Q: The target is a protein N-acetyltransferase of the RimJ/RimL family, from Actinomycetes.

Target sequence: MSQYALRAPRPEDAAAVATFQTMVWNDAYATLVPREYLERTTAEVRRRRWQERIEAGQRRIMLAEQADEDGSGLIGVASAGAKDGGLELMTLYVARSHWGTGVAAALLQAVIGDAAAHLWVFEANPRAIAFYGKHGFTPDGTGKIDPDTGLPEIQLTRG

Starting minibinder: GVREDVEELIRLAEEFGDEEAVRNIRRAFARGEDAYLLFQAYVLRNKLRKSPDATPELREAVERLIAIFEELYKIDAYSQ

Computed backbone of the complex, before any changes:
Amino acid sequence: MSQYALRAPRPEDAAAVATFQTMVWNDAYATLVPREYLERTTAEVRRRRWQERIEAGQRRIMLAEQADEDGSGLIGVASAGAKDGGLELMTLYVARSHWGTGVAAALLQAVIGDAAAHLWVFEANPRAIAFYGKHGFTPDGTGKIDPDTGLPEIQLTRG
Amino acid sequence: GVREDVEELIRLAEEFGDEEAVRNIRRAFARGEDAYLLFQAYVLRNKLRKSPDATPELREAVERLIAIFEELYKIDAYSQ
């Protein structure tokens, strides 16, 4: 059974979170986006964004770490905050090695609890969509094209 | 088997009158899109929890389908 703990980030975690996000994101979506997006959306770009997010303190951010790993032991990250008049789940990534272990559900609970919320998810990720469905999210009929990736997204809501 | 369970769910959803659920479940099943099929089952279950008119048979059919497909997916999401 995997051992892990949840904790809030510190600004010095930004580099580790960015490296983790880059790995997981590319594993899920690299074959679906233009190469130019991958080339410009680097771990360093993500590090700056995460440092700003952590320092600003406007999001609820939670990390999942595997115990006793040498180096970074990150296996998940989630974030949520106020947007468009409601609570938005903005980030949820879990390492493939920990899929089905309950880490994603624990992170979701930590950042939004049982609250009403919304999120945007790529249509091309039916696995993520099913996870959100399990947790009470349903389509509200809204969609958009993500301008950075060109991928279609749908909005899901709960509450 | 799985086909019979999906076909039963579709029949019961038709009787309930949820044309959107019927269309989406039928399409996902025909295309072999198991994770999307599971998603549609969750969506339907959430509707039924809010509906006093849902029959026990329909509720059970949804739960049976969810049980079949949940072990195929442990779900992790990118959300931006």

A: Every structure and effect described here is a model's prediction, plausible but untested by experiment.

Q: In the first trial, would the binder substitutions Arg45Lys, Glu70Lys and Ile75Val hurt its grip on the target?

A: Yes, they are predicted to weaken binding. The model places neither the starting design nor this variant reliably on the target, so contacts cannot explain the difference. The starting design remains the reference, the best so far, on which the next trial builds.

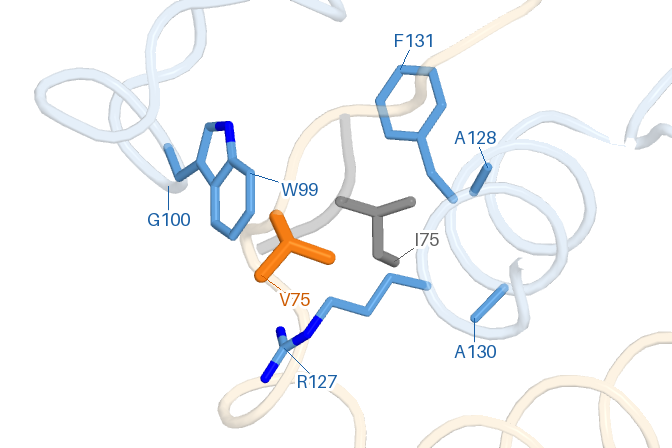
Ile75Val near target Arg127, Ala130 and Phe131, with the old side chain gray, the new one orange and target residues blue. Throughout, dashed lines are the polar contacts of just the one model drawn; the discussion ignores those that don't recur across predictions.

Q: Explain what Ala35Phe does to binding.

A: It greatly enhances predicted binding, and this variant becomes the reference. The binder now has a well-defined pose, with Phe35, in its third helix, resting against Pro126, Arg127 and Ala130 on a target helix. The ring probably covers nonpolar surface that alanine's methyl group cannot reach.

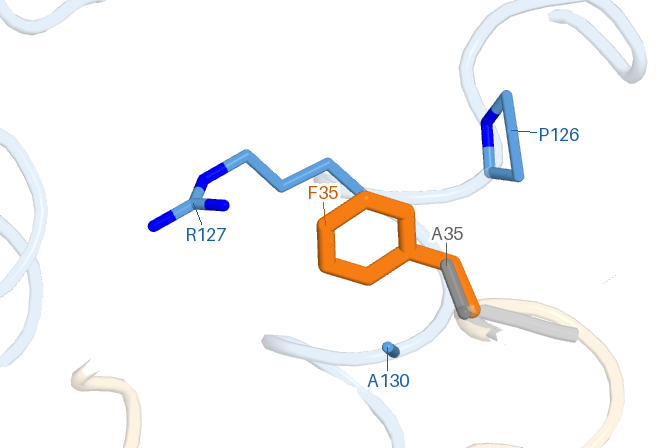
Ala35Phe with target Pro126, Arg127 and Ala130.

Q: Is combining Phe35Gln, Asp76Trp and Tyr78Ser harmful or helpful?

A: Very harmful, apparently: the model no longer settles on a pose. Polar glutamine replaces the ring lying against target Pro126, Arg127 and Ala130, and serine replaces the one against target Gly100 and Gly102. Binder Asp76 only grazes target Lys134 in the reference. Losing either ring could be responsible, as could adding the bulky tryptophan.

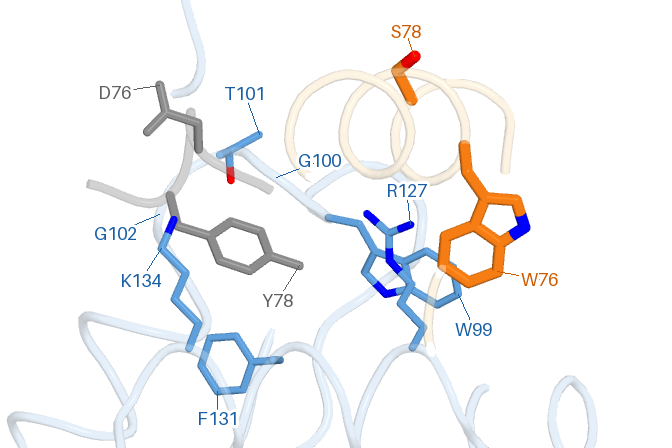
Tyr78Ser and Asp76Trp, laid onto the reference pose, near target Gly100, Gly102 and Lys134.

Q: Would Phe39Glu, Asn46Tyr and Tyr78Leu hurt the grip?

A: Yes, predicted binding falls sharply, with no dependable pose. In the reference, binder Phe39 sits in a largely nonpolar patch formed by target Ile129, Ala130, Gly133, Pro139 and Leu156, where burying a charge is probably costly. However, binder Asn46, which brushes target Thr138, and Tyr78, beside the target's glycines, change too.

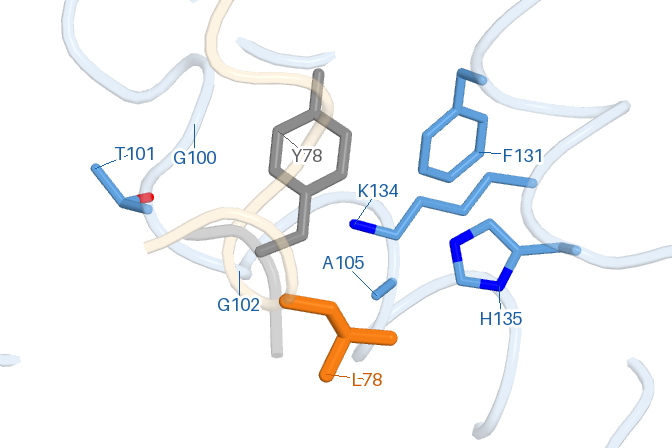
Tyr78Leu near target Gly100, Thr101 and Gly102.

Q: Explain what Phe35Leu, Phe39Met and Tyr73Arg do.

A: They severely impair predicted binding and leave the pose uncertain. Leucine and methionine keep the binder's two contact points hydrophobic, so greasiness without a flat ring may not suffice. Binder Tyr73, which has a backbone hydrogen bond to target Arg127 in the reference, could also matter.

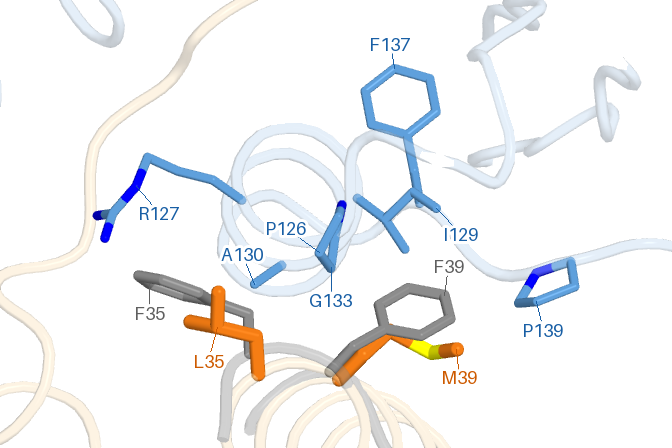
Phe39Met and Phe35Leu with target Pro126, Ile129, Ala130 and Pro139.

Q: Are Val2Thr, Lys74Asp and Ile75Phe harmful or helpful?

A: Helpful, the model suggests, and all three enter the reference. Where binder Ile75 only skims target Arg127 and Lys134, Phe75 lies against target Ala130 and Phe131. Binder position 2 has no lasting contact either way, and position 74 loses a faint one with target Gly100.

The pose also shifts. Binder Leu38 leaves target Ala130, while binder Arg45 gains hydrogen bonds to the backbone of target Gly133 and Lys134, and binder Asn46 to that of Gly133. The new ring is a plausible contributor, though its effect is not isolated.

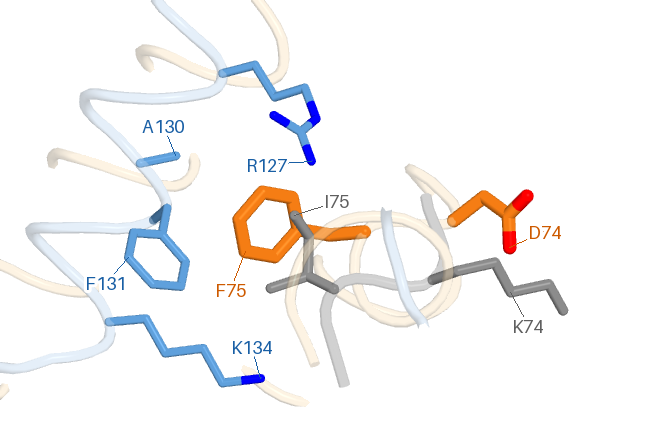
Ile75Phe and Lys74Asp with target Arg127, Ala130, Phe131 and Lys134.

Q: Would Asp76Pro hurt the grip?

A: No, predicted binding holds about steady, and the reference keeps Asp76. Proline gives up the salt bridge to target Lys134, but gains a backbone hydrogen bond to that residue and contact with target Gly100. Binder Tyr78 also trades target Arg127 for Gly100. The gains and losses seem to cancel.

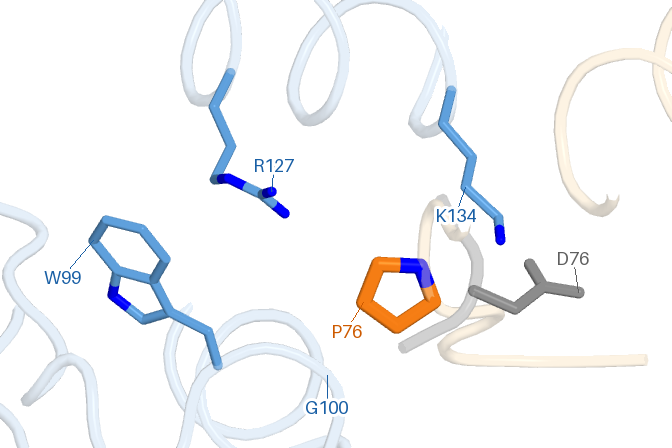
Asp76Pro with target Gly100, Arg127 and Lys134.

Q: Explain what Arg45Leu, Phe75Tyr and Tyr78Trp do.

A: They strongly impair predicted binding. Leucine's side chain cannot make binder Arg45's hydrogen bonds to the backbone of target Gly133 and Lys134, and it loses steady contact altogether. Binder Tyr75 still meets target Ala130 and Phe131. Binder Trp78 keeps target Trp99 and reaches Tyr93, but loses the packing and backbone hydrogen bond with Arg127. Losses at both 45 and 78 may contribute.

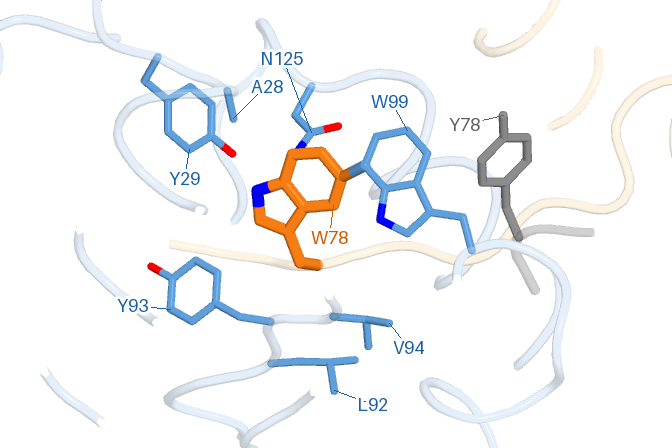
Tyr78Trp, with the old binder laid onto the new pose, near target Tyr93 and Trp99.

Q: Are Phe39Tyr, Glu70Gln and Ala77His harmful or helpful?

A: Very harmful in the prediction, which yields no reliable pose. Tyrosine adds a hydroxyl that the patch around target Ile129 and Leu156 may not accommodate. Glutamine removes the charge behind binder Glu70's salt bridge to target Lys134, and histidine adds bulk where binder Ala77 grazes target Trp99 and Gly100. Their effects cannot be separated.

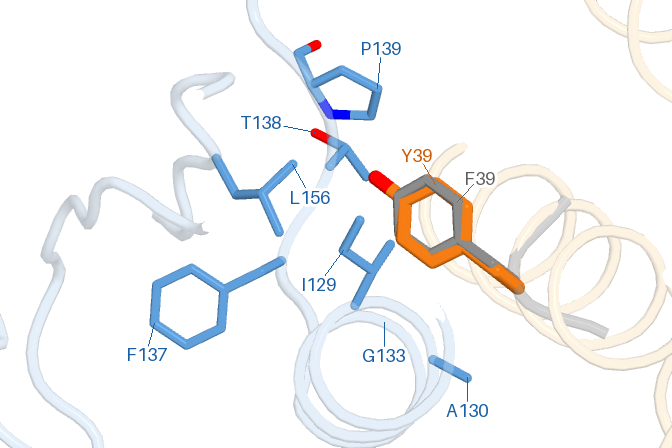
Phe39Tyr, laid onto the reference pose, with target Ile129, Pro139 and Leu156.

Q: Would Ala77Val, Ser79Asp and Gln80Asp hurt the grip?

A: Yes, they are expected to weaken binding greatly. The binder's tail, which has only faint contacts at these positions in the reference, finds new partners: Val77 meets target Arg127 and Phe131, Asp79 meets target Tyr132, and Asp80 makes a backbone hydrogen bond to target Tyr93. But the pose shifts, and although binder Leu38 regains target Ala130, binder Arg45 and Asn46 lose their hydrogen bonds to the target backbone at 133 and 134. The tail's gains apparently fail to compensate.

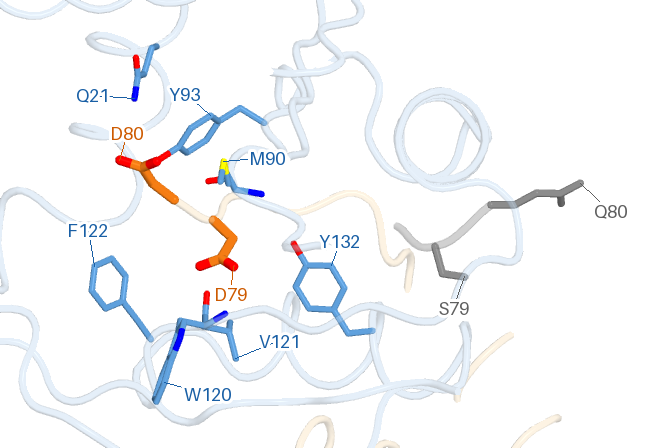
Gln80Asp and Ser79Asp, with the old binder laid onto the new pose, near target Tyr93 and Tyr132.

Q: Explain what Phe39Leu does by itself.

A: It greatly impairs predicted binding. Leucine retains target Ile129 but loses Ala130, Gly133, Pro139 and Leu156. Since it is also hydrophobic, the likely problem is size and shape: the shorter, branched side chain cannot span the patch.

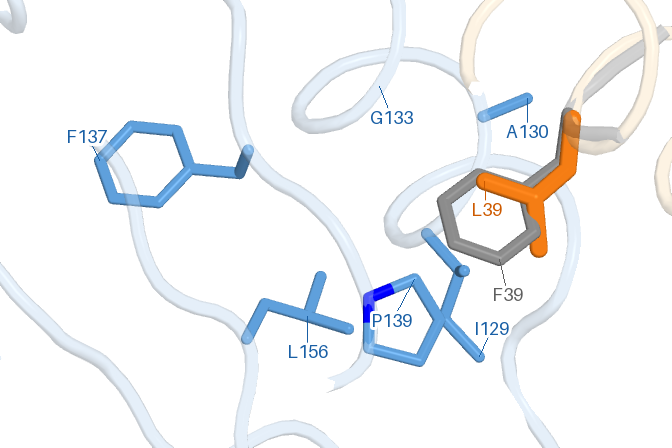
Phe39Leu with target Ile129, Ala130, Gly133, Pro139 and Leu156.

Q: Are Glu71Lys, Tyr73Phe and Asp76Glu harmful or helpful?

A: Helpful, according to the model, and the reference takes all three. Binder positions 71 and 73, in the fourth helix, make no lasting target contact before or after, and binder Glu76 preserves the salt bridge to target Lys134. The longer side chain might reach more comfortably, but the contacts do not explain the gain.

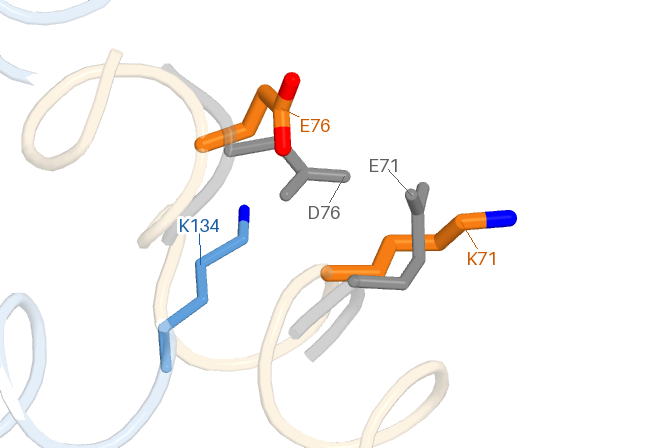
Asp76Glu and Glu71Lys with target Lys134.

Q: Would Phe35Ala, Leu58Glu and Glu63Asp hurt the grip?

A: Yes, predicted binding weakens. Binder Ala35 keeps target Pro126 but loses Arg127, while binder Arg45 and Asn46 stop packing against target Lys134 and Thr138, respectively. Binder positions 58 and 63 have no steady target contact either way. The missing ring is the likeliest cause, given the earlier gain from Ala35Phe alone.

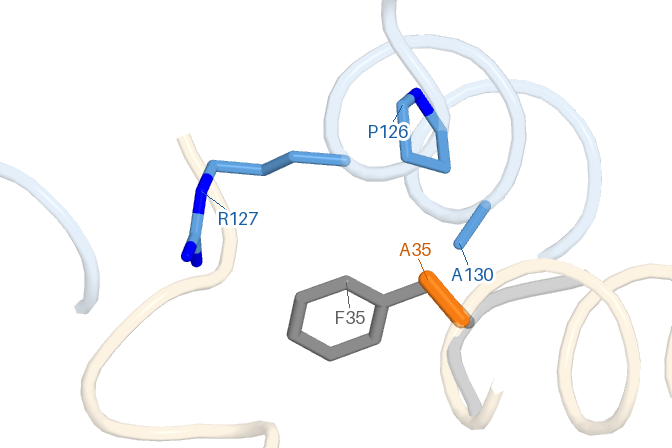
Phe35Ala with target Pro126, Arg127 and Ala130.

Q: Explain what Phe39Arg does.

A: It drastically impairs predicted binding, and the model cannot place the binder with confidence. A flexible, charged side chain replaces the ring among target Ile129, Pro139 and Leu156, which offer it no countercharge. That mismatch probably explains the loss.

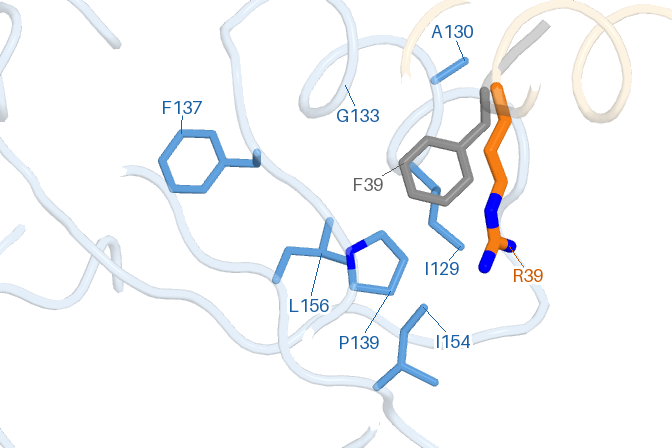
Phe39Arg with target Ile129, Gly133, Pro139 and Leu156.

Q: Is Phe39Met alone harmful or helpful?

A: Very harmful, the prediction suggests. Methionine still reaches target Ile129, Gly133, Pro139 and Leu156, but misses Ala130. Its neighbors slip too: binder Val43 leaves target Pro139, and binder Asn46 loses both target Thr138 and its hydrogen bond to the backbone of target Phe137. The rigid ring seems to help seat the rest of the third helix.

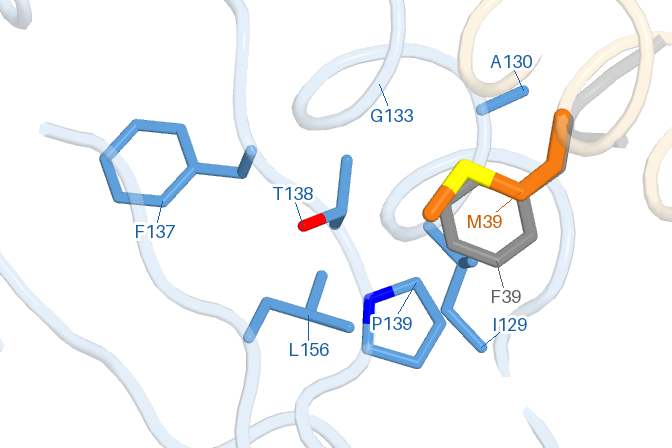
Phe39Met with target Ile129, Ala130, Pro139 and Leu156.

Q: Would Phe39Val, Phe75Ile and Ala77Lys hurt the grip?

A: Yes, predicted binding drops steeply and no clear pose remains. Smaller, branched side chains replace the binder's rings on the Ile129 patch and beside Ala130 and Phe131 of the target. Lysine adds bulk and charge where binder Ala77 shares a backbone hydrogen bond with target Gly100. Judging from Phe39Leu, valine alone might be enough.

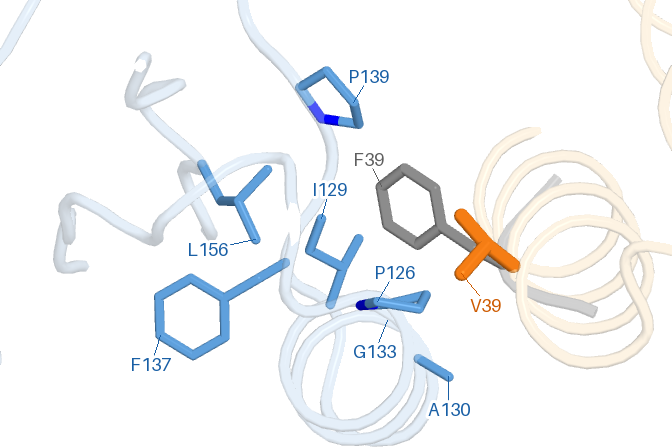
Phe39Val with target Ile129, Ala130, Pro139 and Leu156.

Q: Explain what Tyr42His, Phe75Tyr and Tyr78Leu do.

A: They greatly impair predicted binding. Binder His42 keeps target Gly133 and Lys134 but loses Ala130. Binder Tyr75 trades packing against target Ala130 and Phe131 for a hydrogen bond to Phe131's backbone, and binder Leu78 only brushes target Trp99 and the Arg127 that tyrosine rests on. Binder Arg45 also loses its packing with target Lys134, and binder Asn46 its hold on target Phe137 and Thr138. Thinner aromatic coverage is a plausible cause, though no single substitution can be blamed.

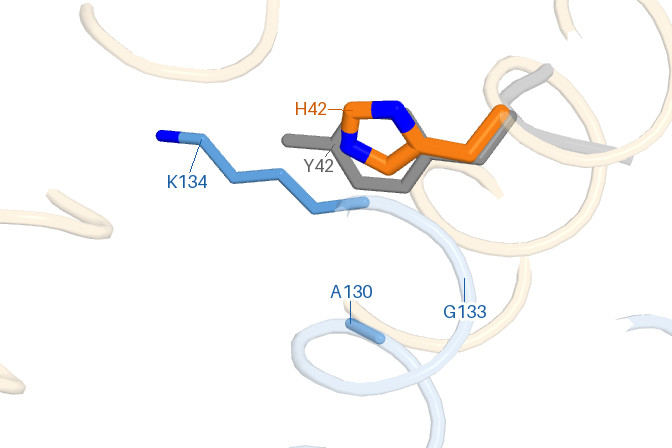
Tyr42His with target Ala130, Gly133 and Lys134.

Q: Which design is best overall?

A: The reference carrying Val2Thr, Ala35Phe, Glu71Lys, Tyr73Phe, Lys74Asp, Ile75Phe and Asp76Glu. It is predicted to bind far better than the starting design, with a confidently modelled interface.

Final sequence: GTREDVEELIRLAEEFGDEEAVRNIRRAFARGEDFYLLFQAYVLRNKLRKSPDATPELREAVERLIAIFEKLFDFEAYSQ

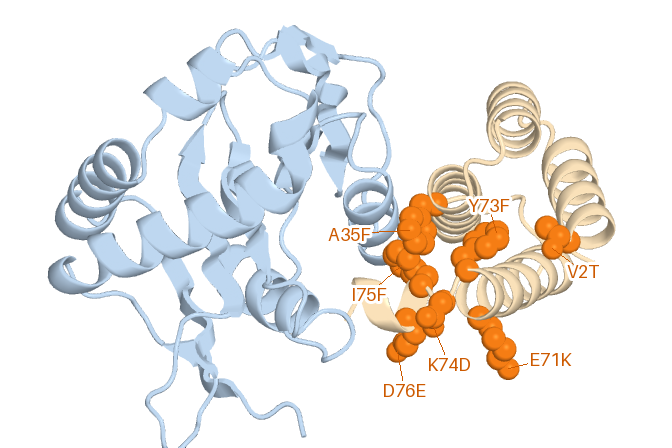
The final complex, with the target pale blue, the binder pale orange and side chains that differ from the start as orange spheres.

Q: What does this target want from a binder?

A: The predictions favor aromatic rings along the target's helix from Pro126 to Lys134. The clearest cases are binder Phe35, against target Pro126 and Arg127, and binder Phe39, in the patch bounded by target Ile129, Pro139 and Leu156. Binder Tyr36, Tyr42, Phe75 and Tyr78 extend the coverage, and Val43 meets target Thr138 and Pro139, though none is tested alone.

Around that core, the predictions favor hydrogen bonds to the target's backbone: binder Tyr36 to Glu123, Arg45 to Gly133 and Lys134, Asn46 to Gly133 and Phe137, and Ala77 to Gly100. Acidic binder residues at 70 and 76 pair with target Lys134, although the bridge from 76 appears replaceable.

Above all, the predictions argue against replacing binder Phe39, even with another hydrophobic residue. They also disfavor shrinking Phe35 and, more tentatively, putting tyrosine at 75, replacing Tyr78, or gaining tail contacts at the expense of the third helix's hydrogen bonds.